The target was a RimJ/RimL family protein N-acetyltransferase from Alteromonadaceae.

Target sequence: MNTVIESGRVRFRQLTTEDVDFVLAITSDPDWLYFIGDRGVKEPDEAKQYINTSSSSFSQQGFGLWVVEIDVVEGDSRIGLCGFLHRSFLDCPDLGYAFLPHGRGQGLALEAVTLALRWAAKSGLNSQISAICRCDNTRSLHLLEKAGFTAMGKFFQRDVPSHQFFLKTIEPE

Starting minibinder sequence: SREEDFERLLAILAVLYLEFLNKVERNGGDPEEPLEEFIEKAKYFIDKFDNGDSKDLKDFIEIFQ

A model of the two together, with the target as the first chain:
Amino acid sequence: MNTVIESGRVRFRQLTTEDVDFVLAITSDPDWLYFIGDRGVKEPDEAKQYINTSSSSFSQQGFGLWVVEIDVVEGDSRIGLCGFLHRSFLDCPDLGYAFLPHGRGQGLALEAVTLALRWAAKSGLNSQISAICRCDNTRSLHLLEKAGFTAMGKFFQRDVPSHQFFLKTIEPE
Amino acid sequence: SREEDFERLLAILAVLYLEFLNKVERNGGDPEEPLEEFIEKAKYFIDKFDNGDSKDLKDFIEIFQ
Repeated sequence: MNTVIESGRVRFRQLTTEDVDFVLAITSDPDWLYFIGDRGVKEPDEAKQYINTSSSSFSQQGFGLWVVEIDVVEGDSRIGLCGFLHRSFLDCPDLGYAFLPHGRGQGLALEAVTLALRWAAKSGLNSQISAICRCDNTRSLHLLEKAGFTAMGKFFQRDVPSHQFFLKTIEPE
Repeated sequence: SREEDFERLLAILAVLYLEFLNKVERNGGDPEEPLEEFIEKAKYFIDKFDNGDSKDLKDFIEIFQ
């Protein structure tokens, strides 16, 4: 069964090995490198490993980062990644996302985050979802606030701007 | 490095504390069980740092638009 999930303009699917070019593009995007950091994905084999790790997350824990797709007349339908991550220090899944420039400025990121949160509610994933965002990432801060996350407090890391910790309560469906 | 791992430990402990405050609120203000969970998790990450085991300390993914 393909795990296609959709609402409005966006649909989610899992990464496959046909997405190597997409993975290379998004992990080398300047905003990814600045806000997320270099994950060492520079060559096709490293992108394949990234995809394999993503597939393992879905099979082992039931969630991961989906490819976000839209309908296009021309160009790449793949606009970003969105979904949930496991962090060893958190009891709840952590929302993660990244969008390429052609997926920005159109409200698509909010639609994608809203779809992911709806999926979490229907799946009974957890009663809460966390998110962590650098305080200088104003687009992401606004997105998380619009998506209904509550700012819980900031934490410091040396040599980088502070991060804001967010939580959102998920009502089961 | 050891210094980088210490900075990560401090960040993790800060997040654990924020999570603890949320759990107390959800628990009607009763801190007993949330405090036990916080202490256990904090000890786990302090032990990882003390032993030079960086794997769980490096578990950060940041979000952008």

Nothing was measured: all structures and effects on binding were computed predictions.

The first step, K41Y+F45W, altered the binder's second helix, where Lys41 formed a salt bridge with target Asp91 and Phe45 rested against target Ser88 and Phe89. Predicted affinity was lower, and the starting design remained the reference, the best variant so far. The mutant could not be placed reliably on the target, so its contacts offered no explanation. Either the lost charge or the added bulk may have mattered.

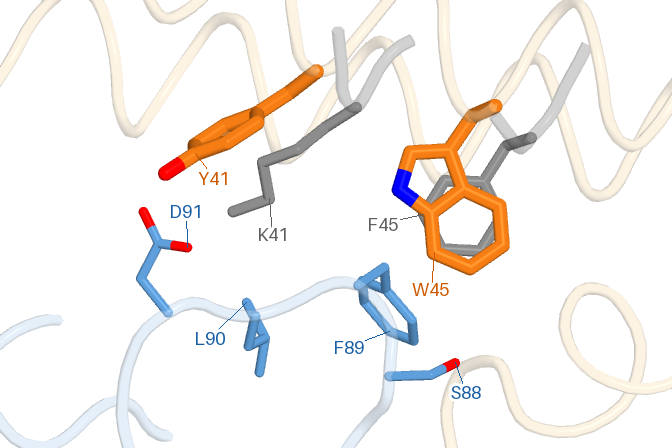
K41Y+F45W near target Ser88, Phe89 and Asp91, with old side chains in gray, new ones in orange and target residues in blue. Each close-up shows one of several predicted models, with close polar atoms joined by dashes; the text counts only contacts that most of the models share.

L16F enlarged a leucine of the binder's first helix that lay against target Phe89. This variant was expected to be a much weaker binder and was set aside. Its position on the target was also uncertain, leaving the cause unresolved.

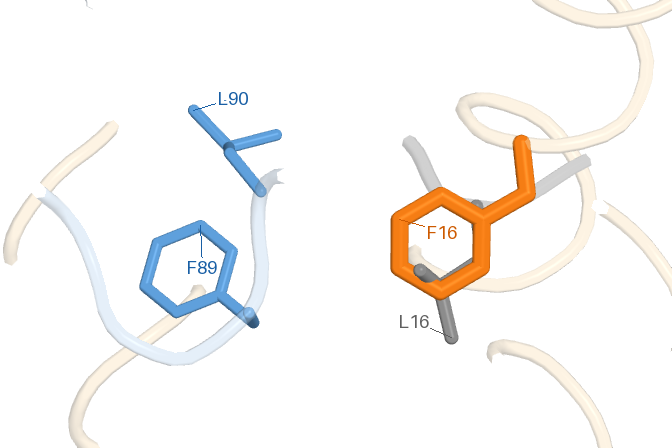
L16F beside target Phe89 and Leu90.

E19Q neutralized a first-helix glutamate that touched target Leu90 and hydrogen-bonded to the backbone of Asp91, close to that residue's negative charge. The modelled interaction became much stronger, and the variant became the reference. Binder Gln19 bonded to the backbones of target Phe89 and Asp91 and fitted against Leu90, Asp91 and Phe165. The amide probably relieved charge repulsion while supplying a hydrogen-bond donor, outweighing the loss of a salt bridge between binder Glu7 and target Arg158.

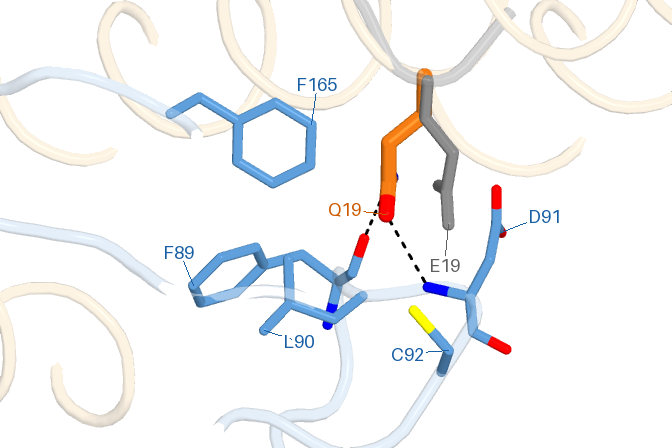
E19Q among target Phe89, Leu90, Asp91 and Phe165.

In A14Q+D59E, the binder's first-helix Ala14 had only grazed target Phe155, while its third-helix Asp59 touched target Arg87 and bonded to the Ser88 backbone. Predicted affinity was higher, and both mutations were carried forward. The new glutamine lay against target Phe155 and bonded to the Phe156 backbone; the glutamate added hydrogen bonds to target Arg87 and Ser88. Binder Glu7 also regained its salt bridge. Longer side chains may have reached the target more easily, although their contributions were not separated.

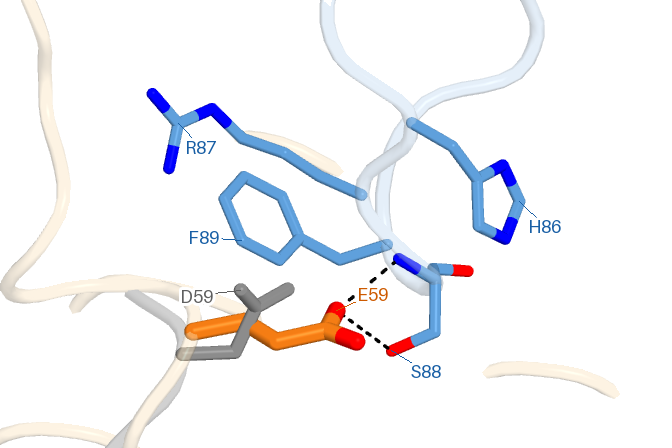
D59E beside target Arg87, Ser88 and Phe89.

R8P+A11L+L18I changed three residues of the binder's first helix. Arg8 brushed target Gln157, Ala11 sat against it, and Leu18 covered target Gly153 and Phe165. The combination was expected to hurt binding severely and was dropped. The proline made no lasting target contact, while the new leucine and isoleucine added target Phe155 and Met152, respectively. Elsewhere, binder Val15 lost target Phe89 and binder Phe64 lost target Trp32. Proline may have distorted the helix, but it was not tested alone.

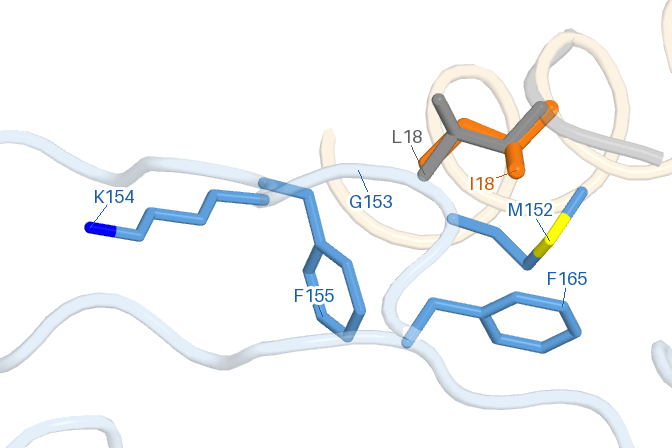
L18I near target Met152, Gly153 and Phe165.

D56E lengthened an acidic residue of the binder's third helix that leaned on target Ser88. Predicted affinity was essentially unchanged, and the reference stood. The glutamate touched the same serine, suggesting that the extra methylene was tolerated but found nothing new to engage.

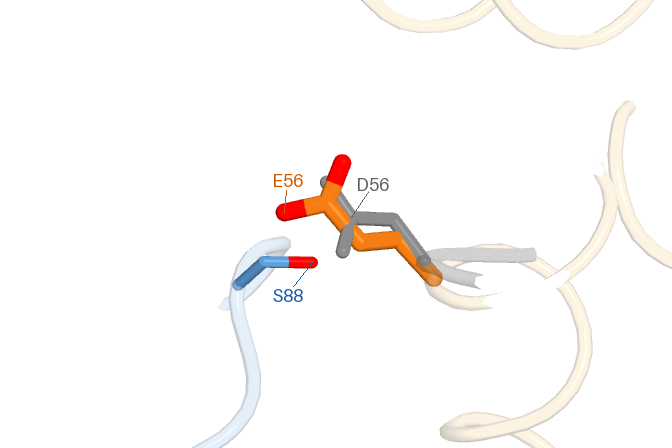
D56E next to target Ser88.

The next step was A11T+Q14I+R26Y, in the first helix. Binder Ala11 contacted target Gln157, binder Gln14 engaged target Phe155 and Phe156, and binder Arg26 hydrogen-bonded to target Gln128. The modelled interaction became much weaker, so none was kept. The threonine and isoleucine both touched target Phe155 and the tyrosine met target Thr169, but the hydrogen bonds to Phe156 and Gln128 were gone. Binder Val15 and Leu16 also parted from target Phe89. Losing polar anchors and hydrophobic packing together plausibly loosened the helix.

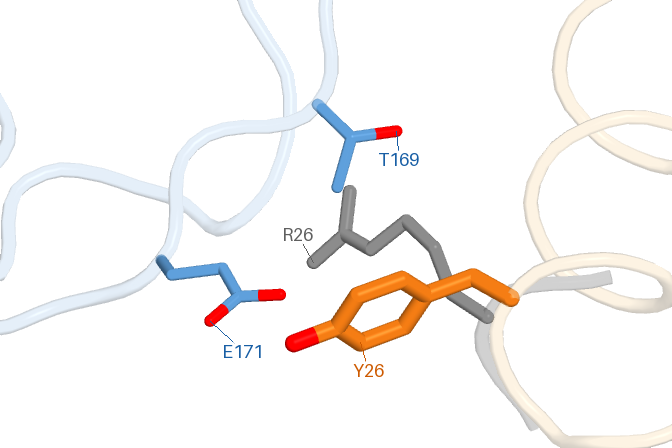
R26Y near target Thr169 and Glu171, with the old binder laid onto the new pose.

Q65N shortened the binder's C-terminal residue, which rested on target Tyr97. The mutation was expected neither to help nor to hurt appreciably, and the reference was retained. The asparagine hydrogen-bonded to the backbones of target Leu95 and Ile132, perhaps an even exchange for contact with the aromatic residue.

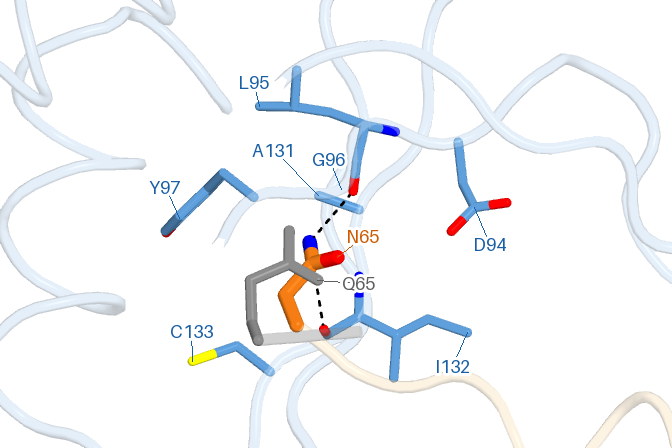
Q65N among target Leu95, Tyr97 and Ile132.

L18T+K41Q+F64D spanned three regions. Binder Leu18 lay on target Gly153 and Phe165, and binder Lys41 engaged target Asp91 and the Ser88 backbone. Phe64, in the binder's tail, occupied a pocket of target Trp32, Ile36, Leu65, Leu85, Gly96 and Ala98. Predicted affinity was far lower, and the variant was discarded. The threonine touched target Met152 and Phe165, the glutamine made only glancing contacts, and the aspartate met only target Tyr97. Vacating a hydrophobic pocket and losing a salt bridge were both likely costs, in unknown proportion.

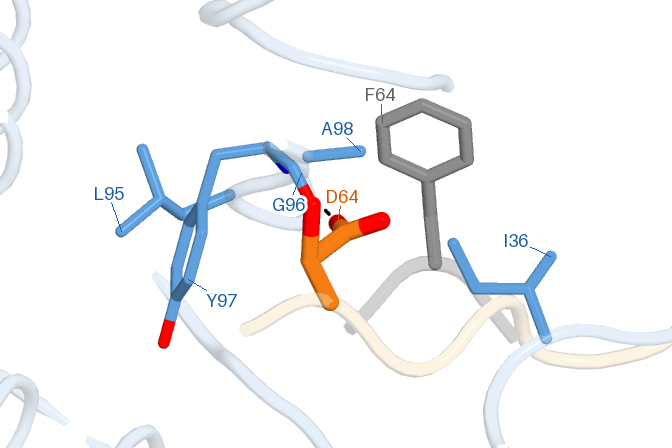
F64D near target Ile36, Tyr97 and Ala98, with the old binder superposed on the new pose.

F60V trimmed a third-helix phenylalanine that contacted target Phe89, Phe155 and Gln157. The result was expected to be a stronger binder and became the reference. Binder Val60 kept only target Phe89, which binder Glu59 now touched as well. The contacts did not readily explain the gain, though a smaller side chain may have let the helix settle more comfortably against this target loop.

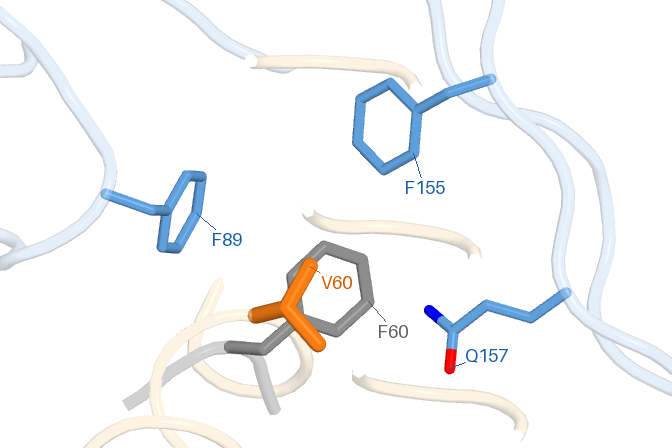
F60V with target Phe89, Phe155 and Gln157.

K23R+Q65R introduced two arginines. Binder Lys23, in the first helix, had formed a salt bridge with target Asp91, while binder Gln65 touched target Tyr97 and Cys133. The modelled interaction stayed about as strong, and neither mutation was adopted. Binder Arg23 scarcely reached the aspartate, and binder Arg65 preserved a backbone-to-backbone hydrogen bond with target Tyr97. Such a bond needs no particular side chain, which may explain the tolerance at the terminus.

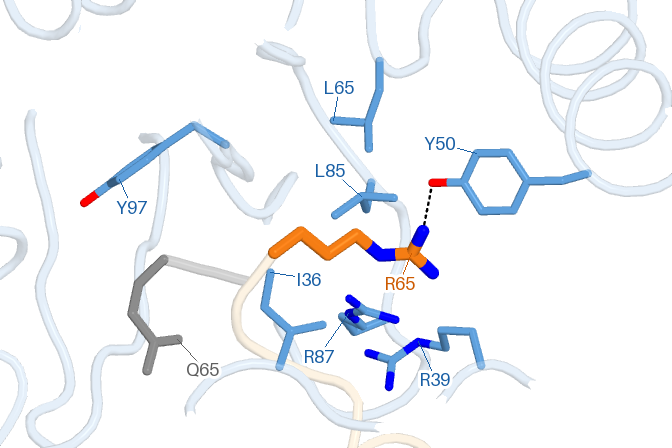
Q65R near target Arg39, Arg87 and Tyr97, with the old binder overlaid on the new pose.

L16F+K23R+E59D revisited three positions. Binder Leu16 touched target Phe89, binder Lys23 paired with target Asp91, and binder Glu59 engaged target Arg87, Ser88 and Phe89. Predicted affinity was lower, leaving the reference in place. The phenylalanine still met target Phe89, but the arginine lost the salt bridge and the aspartate lost target Arg87. Because L16F alone had been predicted to hurt, it was a plausible contributor, as was the shorter reach at position 59.

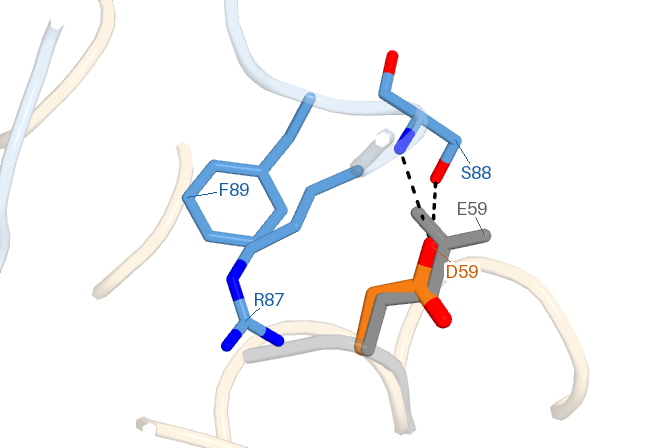
E59D alongside target Arg87, Ser88 and Phe89.

K23H replaced the same binder lysine, a salt-bridge partner of target Asp91. This variant was expected to bind about as well as the reference and was not taken forward. The histidine touched and hydrogen-bonded to the aspartate, while binder Glu3 gained a salt bridge with target Arg158. A full positive charge at position 23 therefore seemed dispensable.

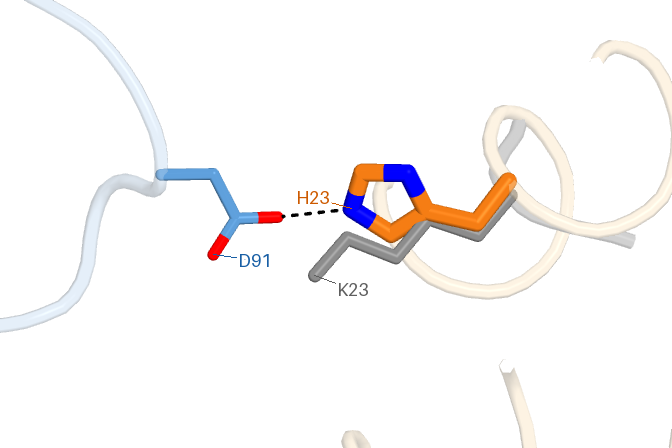
K23H facing target Asp91.

F45V removed the second-helix aromatic ring that lay over target Ser88 and Phe89. The modelled interaction became far weaker, and the mutation was rejected. The valine had no stable target contact, and the binder shifted. Despite some new contacts, its Lys41 lost the salt bridge with target Asp91 and its Glu7 lost a hydrogen bond to the target Arg158 backbone. The ring probably helped seat the whole binder, across a gap that valine could not span.

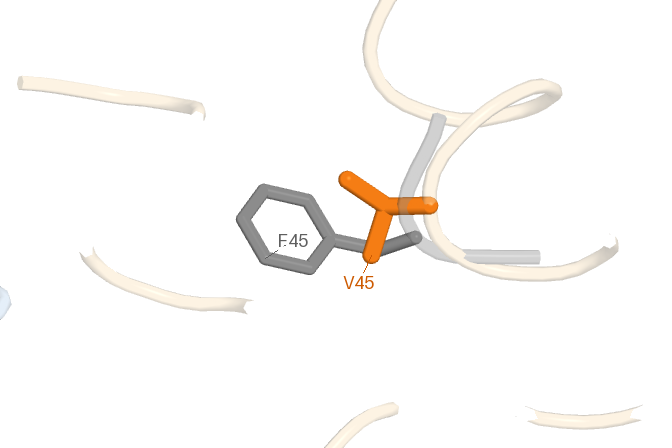
F45V with the old binder laid onto the new pose and no target residue close enough to draw.

D56E+I61D+Q65N altered the third helix and tail. Binder Asp56 touched target Ser88, binder Ile61 only skimmed target Ile36, Arg39 and Gln157, and binder Gln65 engaged target Tyr97 and Cys133. Together the mutations were expected to help, and all entered the reference. The glutamate stayed on target Ser88, the aspartate hydrogen-bonded to target Gln157, and the asparagine bonded to target Ile132 and Asn137 while touching Tyr97. D56E and Q65N had each been neutral in an earlier reference, hinting at a benefit from the polar contact at position 61, but a joint effect remained possible.

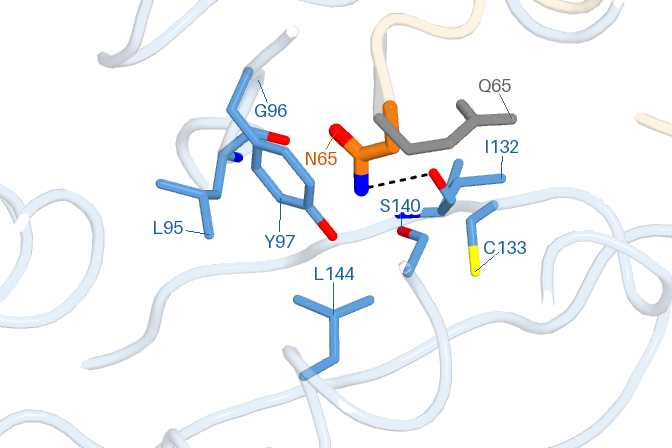
Q65N near target Tyr97, Ile132 and Cys133.

Q19N+E56S+E62D shortened three side chains. Binder Gln19 bonded to the backbones of target Phe89 and Asp91, binder Glu56 touched target Ser88, and the backbone of binder Glu62 bonded to target Arg87. The variant was expected to be a weaker binder and was not retained. The asparagine made only a hydrogen bond to target Asp91, and the serine hardly reached target Ser88. The aspartate gained salt bridges with target Arg39 and Arg87, which apparently failed to offset the lost backbone bonds and packing.

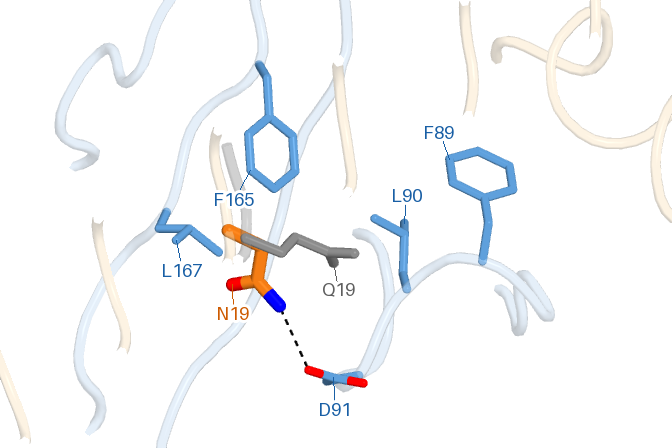
Q19N among target Phe89, Leu90, Asp91 and Phe165.

In V15K+N65Q, the binder's first-helix Val15 had nestled among target Phe89, Phe155 and Phe165, and its Asn65 had bonded to target Ile132 and Asn137. Predicted affinity was much lower, and the reference held. The lysine contacted target Phe89, Ile132 and Phe155 but lost Phe165; the glutamine bonded to the backbone of target Leu95 in place of Ile132. Since the two amides had earlier been interchangeable at position 65, burying a charge among aromatic rings was the likelier cause, though it was not isolated.

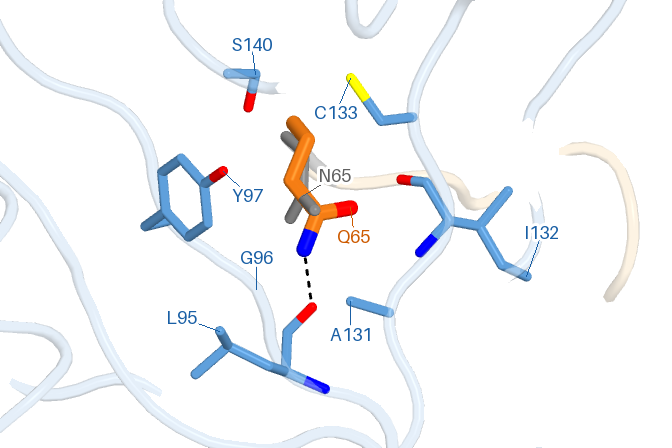
N65Q beside target Leu95, Tyr97 and Ile132.

L18F enlarged the first-helix leucine lying on target Gly153 and Phe165. The strength of the modelled interaction barely changed, and the leucine was kept. The ring additionally reached target Met152 and Lys154, and binder Leu16 regained target Phe89. This strand surface appeared to accommodate extra bulk without rewarding it.

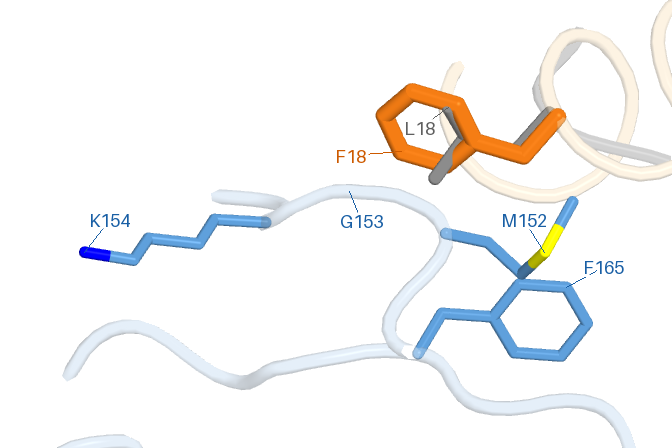
L18F against target Met152, Gly153, Lys154 and Phe165.

The best design overall carried A14Q+E19Q+D56E+D59E+F60V+I61D+Q65N. Its predicted affinity was far higher than that of the start, and its interface was modelled with confidence.

Final sequence: SREEDFERLLAILQVLYLQFLNKVERNGGDPEEPLEEFIEKAKYFIDKFDNGDSKELKEVDEIFN

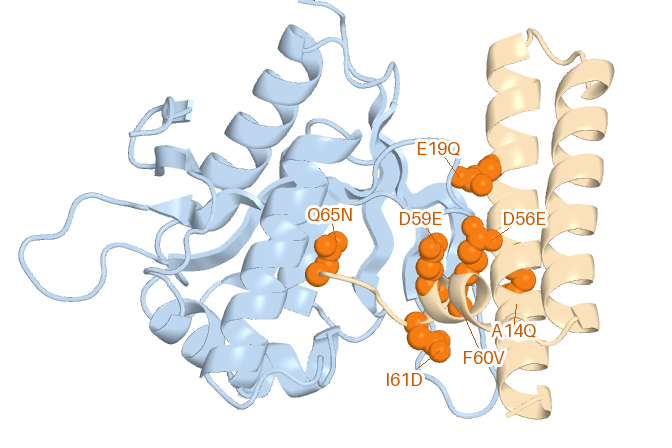
The whole final complex, with the target in pale blue, the binder in pale orange and side chains that differ from the start as orange spheres.

Taken together, the predictions favored a closely fitted hydrophobic cluster around target Phe89, supplied by binder Ile12, Val15, Phe45 and Val60. Size preferences were local: replacing phenylalanine with valine was expected to help at position 60 and to hurt greatly at 45, and leucine was preferred to phenylalanine at 16. Binder Phe64 appeared to provide a second anchor in the pocket lined by target Trp32, Ile36, Leu65 and Leu85.

Around these anchors, the predictions favored polar side chains long enough to reach the target's backbone. The clearest case was neutral Gln19 on the binder, beside target Asp91. Binder Gln14, Glu59 and Asp61, bonding to target Phe156, Ser88 and Gln157 respectively, were supported only in combinations, as was keeping binder Lys41 opposite target Asp91. Binder positions 18, 23, 56 and 65 tolerated some variation. The predictions argued against an acid at position 19 and, less directly because other mutations accompanied them, against a shorter amide there, a charge at 15 or 64, and proline within the first helix.